# Designing a helical minibinder for a RelE/ParE family toxin

An exposed hydrophobic side chain offers a binder something to bury, but its polar neighbors may lose their water in the process. This site, formed by helices and a short strand, poses that problem: leucine, valine and methionine lie among amides and charges. The target is a type II toxin-antitoxin system RelE/ParE family toxin from Levilactobacillus.

Target sequence: MKYNLQISMDIVRDLENLNDYLTQYFSAEVAKKSLQVIVDAYQLLAEFPNQGLVIQELTSLMLIYYRLILPRNVIFYTVNSSERVVSLQRLFSHKQDMMKIFKEWLNVQDRLDGFQS

Starting binder, 71 residues: MSKDEAEGLILVAEIMLIALKSSNLSPEEKEKIKKKINKLMKELQKFAEKEDESFYPLKKKIYKLMKEVSE

The binder's first helix makes most of the contacts, helped by the following loop and second helix. All structures and outcomes here come from computation rather than measurement. Each mutant is built on the running best and compared with it, and every substitution is in the binder.

## 1. Positions 8, 15 and 24

We begin with valine in place of Gly8, leucine in place of Ile15 and lysine in place of Asn24. Gly8 grazes target Asn19, Lys32 and Leu35. Ile15 rests on target Ile7, Leu15, Val39 and Tyr42, and Asn24, in the loop, meets target Gln6.

The combination is computed to be strongly unfavorable, and no reliable binding arrangement emerges. Crowding at position 8 or altered branching at 15 could be responsible, but the effects cannot be separated.

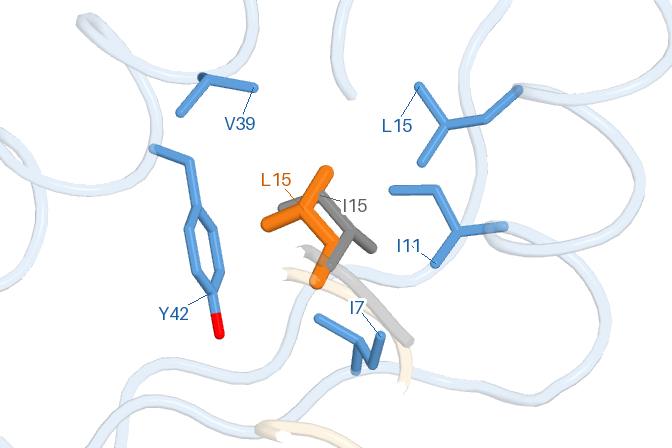
Leucine (orange) in place of Ile15 (gray), with target Ile7, Leu15, Val39 and Tyr42 in blue. The close-ups each come from a single predicted structure, whose polar contacts are dashed; the text follows the consensus of the predictions, so the two can differ.

## 2. Positions 7, 11 and 24

This mutant has tryptophan in place of Glu7, glutamine in place of Leu11 and serine in place of Asn24. Glu7 forms a salt bridge with target Lys32, Leu11 lies against target Leu35, Gln36 and Val39, and Asn24 touches target Gln6.

Again the computed effect is strongly unfavorable, with the binder's placement uncertain. Removing an ion pair and a hydrophobic contact together may be too costly.

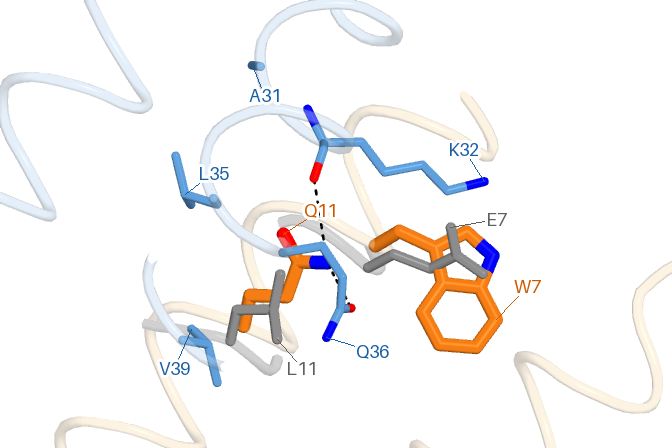
Glutamine in place of Leu11 and tryptophan in place of Glu7, near target Lys32, Leu35, Gln36 and Val39.

## 3. Positions 11, 12 and 19

Next come aspartate in place of Leu11, leucine in place of Val12 and lysine in place of Ala19. On the target, Leu11 covers Leu35, Gln36 and Val39, Val12 touches Asn19, and Ala19 touches Ile7.

This set is computed to be highly unfavorable and yields no dependable complex. Two new charges occupy positions that faced hydrophobic side chains, a plausible cause, though no single substitution can be blamed.

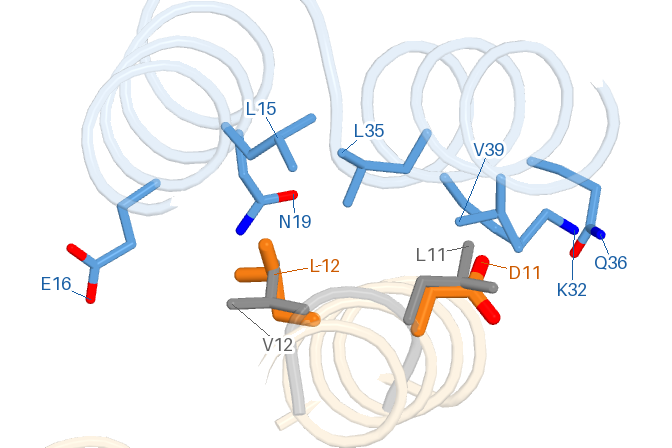
Leucine in place of Val12 and aspartate in place of Leu11, near target Leu15, Asn19, Leu35 and Val39.

## 4. Position 12

Now take leucine in place of Val12 alone. The valine's only partner is target Asn19.

The substitution is computed to be favorable, and this mutant becomes the running best. Leu12 keeps the Asn19 contact and also reaches target Leu15 and Leu35, so one extra carbon probably buries more hydrophobic surface. Notice that the same substitution was part of mutant 3: a poor combination can hide a useful member.

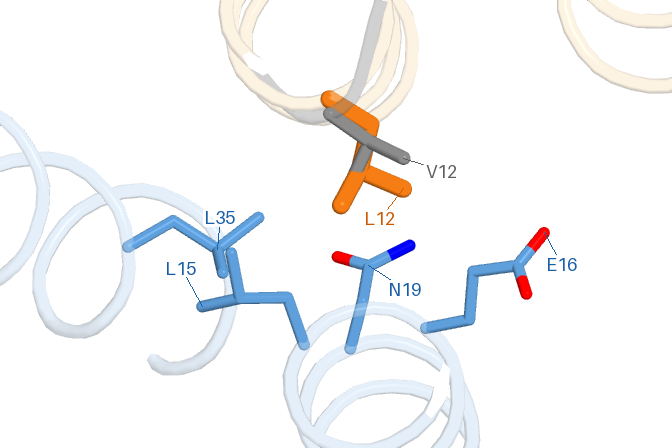
Leucine in place of Val12, with target Leu15, Asn19 and Leu35.

## 5. Position 8

Consider glutamate in place of Gly8, which only brushes target Asn19, Lys32 and Leu35.

The result is computed to be strongly unfavorable. Yet Glu8 contacts target Asn19, Ala28, Ala31 and Lys32 and hydrogen-bonds to target Thr23. More contact need not help: fitting a long, charged side chain between closely spaced helices probably costs more in crowding and lost hydration than one hydrogen bond repays.

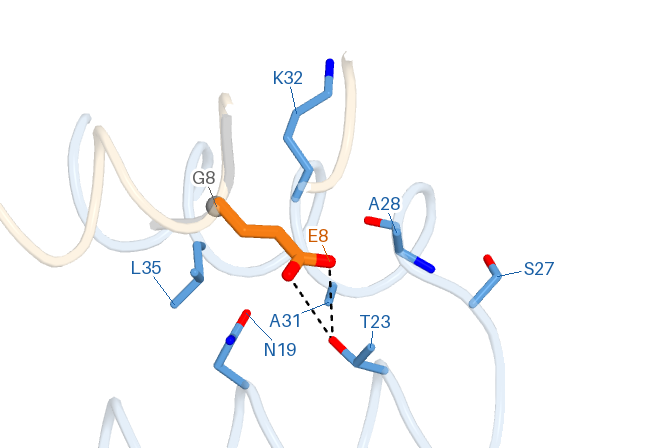
Glutamate in place of Gly8, among target Asn19, Thr23, Ala28, Ala31 and Lys32.

## 6. Position 4

Here we have alanine in place of Asp4, which touches target Ala28 and Glu29 and holds its negative charge close to the latter's.

The change is computed to be roughly neutral and is not carried forward. Ala4 keeps both contacts without the repulsion, but binder Glu7 loses its salt bridge to target Lys32. The effects may cancel, or both may be small.

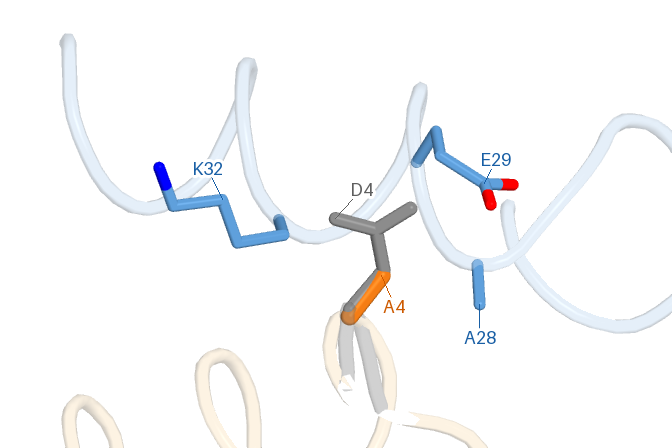
Alanine in place of Asp4, beside target Ala28, Glu29 and Lys32.

## 7. Position 29

In the binder's second helix, this mutant carries phenylalanine in place of Glu29, a residue in marginal contact with target Met9.

The computed outcome is unfavorable, although the ring settles against target Ser8 and Met9. These contacts do not explain the loss. Perhaps the position is too exposed to suit an aromatic ring.

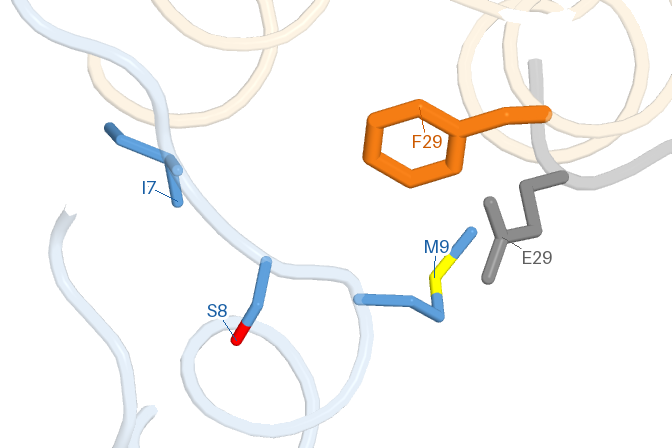
Phenylalanine in place of Glu29, near target Ile7, Ser8 and Met9.

## 8. Position 36

Further along that helix comes proline in place of Lys36. In the running best, the lysine lies against target Met9 and forms a salt bridge with target Glu16.

Proline is computed to be very unfavorable. It holds no lasting target contact, although binder Ile18 gains one with target Tyr42. Besides removing the ion pair, proline lacks the amide hydrogen that a helix uses, so it may distort the backbone.

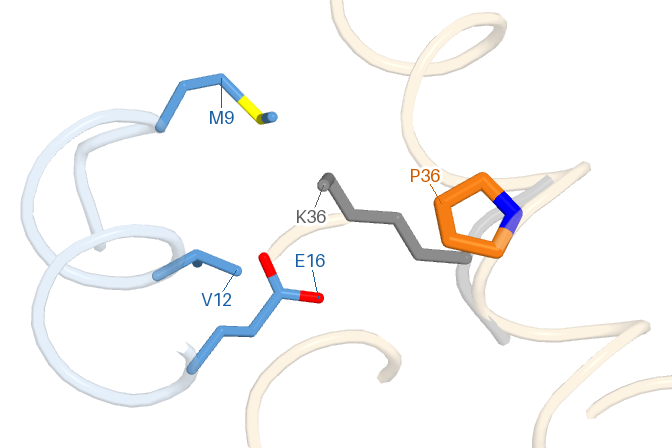
Proline in place of Lys36, with target Met9, Val12 and Glu16.

## 9. Positions 4, 7 and 36

This mutant combines alanine in place of Asp4, glutamine in place of Glu7 and phenylalanine in place of Lys36. Asp4 touches target Ala28 and Glu29, Glu7 pairs with target Lys32, and Lys36 meets target Met9 and pairs with target Glu16.

Together they are computed to be strongly unfavorable. Ala4 keeps its contacts, and Gln7 and Phe36 still touch the former charge partners, but neither can form a salt bridge. Binder Met16 also leaves target Glu16, and binder Lys32 leaves target Met9. Mutant 6 tolerated both Ala4 and the loss of the Glu7 bridge, which casts suspicion on position 36 without isolating it.

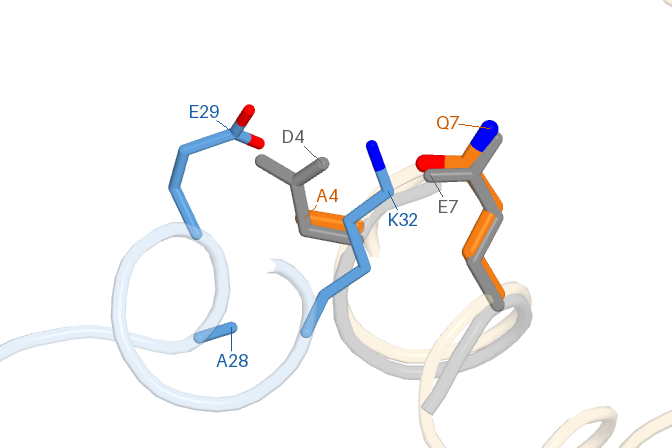
Alanine in place of Asp4 and glutamine in place of Glu7, near target Ala28, Glu29 and Lys32.

## 10. Positions 5, 12 and 19

Now consider leucine in place of Glu5, tryptophan in place of Leu12 and tryptophan in place of Ala19. On the target, Glu5 touches Ala28, Leu12 meets Leu15, Asn19 and Leu35, and Ala19 touches Ile7.

The mutant is computed to be highly unfavorable, and its position on the target is unresolved. Two bulky rings on the contact face may hold the helix away.

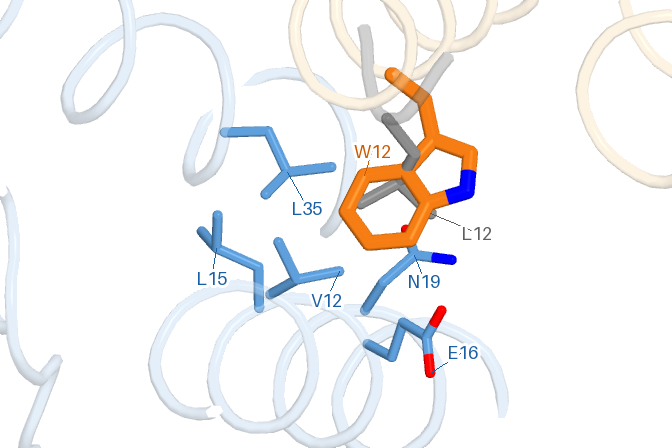
Tryptophan in place of Leu12, with target Leu15, Asn19 and Leu35.

## 11. Positions 7, 11 and 24

We return to tryptophan in place of Glu7 and glutamine in place of Leu11, now with tyrosine in place of Asn24. The original residues meet, respectively, target Lys32 through a salt bridge, the target's Leu35, Gln36 and Val39, and target Gln6.

A strongly unfavorable effect is computed. Trp7 lies against target Lys32, whose salt bridge passes to binder Asp4, and Tyr24 touches target Gln6 and Ser8. Gln11 retains target Leu35 and hydrogen-bonds to Gln36 but loses Val39. That bond may be poor compensation for leucine's hydrophobic cover.

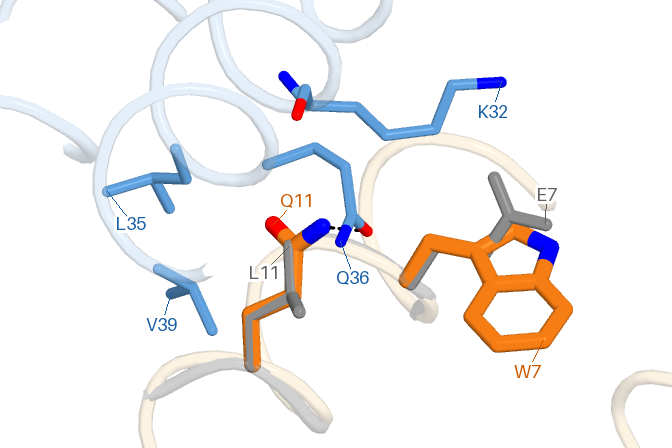
Glutamine in place of Leu11 and tryptophan in place of Glu7, with target Lys32, Leu35, Gln36 and Val39.

## 12. Positions 12, 19 and 25

The substitutions are phenylalanine in place of Leu12, lysine in place of Ala19 and valine in place of Leu25. Leu12 touches target Leu15, Asn19 and Leu35, Ala19 meets target Ile7, and Leu25 skims target Ile7, Ser8 and Met9.

This trio is computed to be very unfavorable. Phe12 contacts target Leu15 and Glu16, abandoning Asn19 and Leu35. Lys19 lies along target residues 7 to 9 and hydrogen-bonds to the Ile7 backbone, while Val25 makes no stable contact. Binder Ile15 loses target Ile7, and binder Lys32 loses target Met9, suggesting that the larger side chains shift the binder.

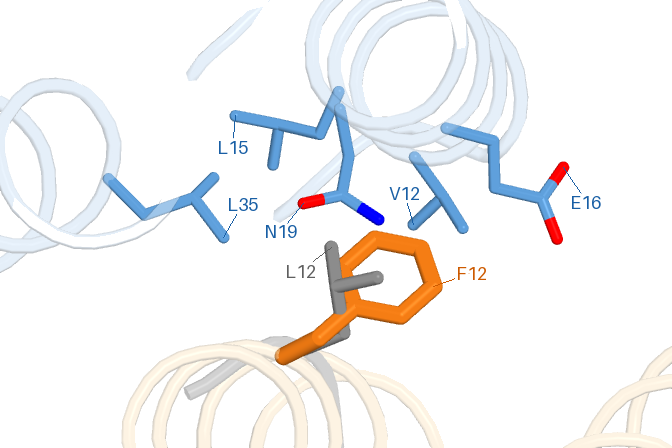
Phenylalanine in place of Leu12, near target Leu15, Glu16, Asn19 and Leu35.

## 13. Positions 8, 18 and 31

Next are alanine in place of Gly8, lysine in place of Ile18 and lysine in place of Glu31. Gly8 grazes target Asn19, Lys32 and Leu35, Ile18 touches target Ile7, and Glu31 has no persistent partner on the target.

The combination is computed to be favorable, and all three join Leu12 in the running best. Ala8 rests on target Lys32, Lys18 preserves the contact with target Ile7, and Lys31 stays clear of the target. Binder Ile15 gives up target Tyr42. Alanine may steady the helix and fill a gap too tight for glutamate, but the lysines could equally contribute.

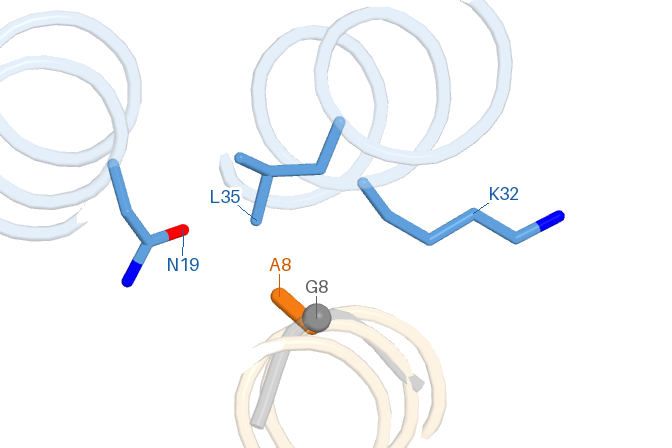
Alanine in place of Gly8, with target Asn19, Lys32 and Leu35.

## 14. Positions 8, 12 and 32

This mutant has glycine in place of Ala8, valine in place of Leu12 and glutamate in place of Lys32. Ala8 touches target Lys32, Leu12 meets target Leu15, Asn19 and Leu35, and the binder's own Lys32 touches target Met9.

The net effect is computed to be unfavorable. Glu32 keeps its contact and adds a salt bridge to target Arg13, while binder Asp4 gains one to target Lys32. However, Gly8 is barely in contact, Val12 reaches only target Asn19, and binder Ile15 loses target Ile7. Lost packing probably outweighs the new ion pairs, in keeping with mutant 4.

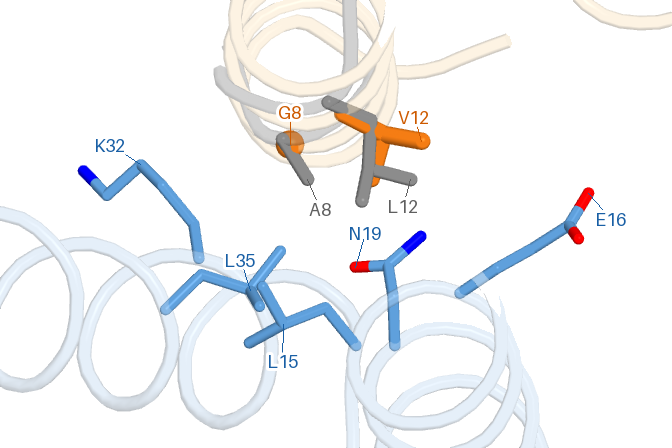
Valine in place of Leu12 and glycine in place of Ala8, near target Leu15, Asn19, Lys32 and Leu35.

## 15. Positions 7, 11 and 33

Take aspartate in place of Glu7, asparagine in place of Leu11 and valine in place of Ile33. Glu7 pairs with target Lys32, Leu11 now covers target Leu35 and Gln36, and Ile33 touches target Met9.

These substitutions are computed to be strongly unfavorable. Asp7 touches target Lys32 but cedes the salt bridge to binder Asp4. Asn11 retains only target Leu35. Val33 still meets target Met9, as binder Leu25 now does. A polar residue at 11 is again a suspect, though not the only one.

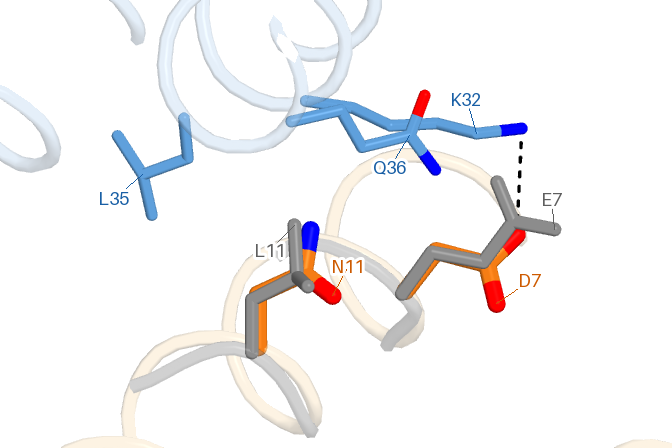
Asparagine in place of Leu11 and aspartate in place of Glu7, with target Lys32, Leu35 and Gln36.

## 16. Position 11

Here the only substitution is aspartate in place of Leu11, which lies against target Leu35 and Gln36.

Aspartate is computed to be unfavorable. It scarcely reaches either partner, and new contacts elsewhere do not make up the loss: binder Asp4 pairs with target Lys32, and binder Ile33 touches target Val12. A short, charged side chain probably leaves the target's leucine poorly covered.

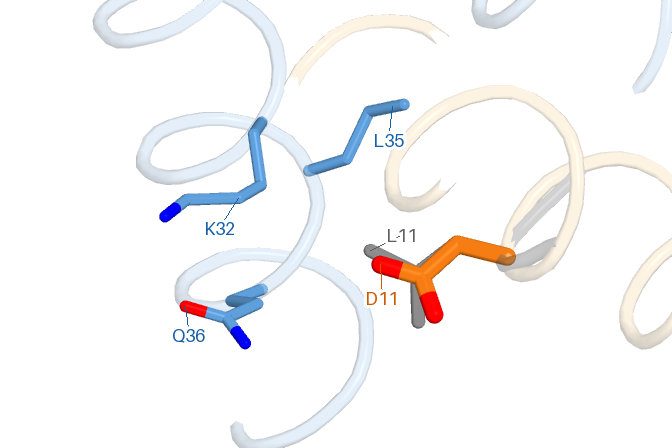
Aspartate in place of Leu11, near target Lys32, Leu35 and Gln36.

## What this target asks of a binder

The overall best is mutant 13, carrying Ala8, Leu12, Lys18 and Lys31. It is computed to be more favorable than the start, with a confidently predicted interface.

Final sequence: MSKDEAEALILLAEIMLKALKSSNLSPEEKKKIKKKINKLMKELQKFAEKEDESFYPLKKKIYKLMKEVSE

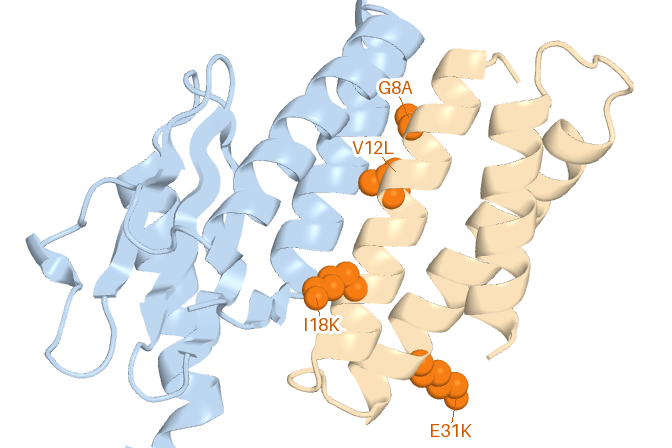
The final complex, with the target pale blue, the binder pale orange and side chains that differ from the start as orange spheres.

The predictions favor medium-sized aliphatic side chains along the first helix. Leu12 outperforms valine and reaches target Leu15 and Leu35, while aromatic rings there appear only in unfavorable combinations. Leu11 covers target Leu35 and Gln36, and every mutant with a polar replacement fares worse. Ile15, against target Ile7, Leu15 and Val39, and Met16, against target Val12 and Glu16, complete this face, though neither is tested alone.

Small residues appear to suit position 8, beside target Lys32, and position 19, beside target Ile7, although the evidence for 19 comes only from combinations. On the second helix, the predictions favor keeping Lys36 paired with target Glu16 while it joins binder Lys32 and Ile33 around target Met9. The salt bridge from Glu7 to target Lys32 seems less critical.

The clearest predicted choices to avoid are glutamate at 8, aspartate at 11, phenylalanine at 29 and proline at 36. In these models, an added hydrogen bond or salt bridge does not rescue a binder whose hydrophobic fit has suffered.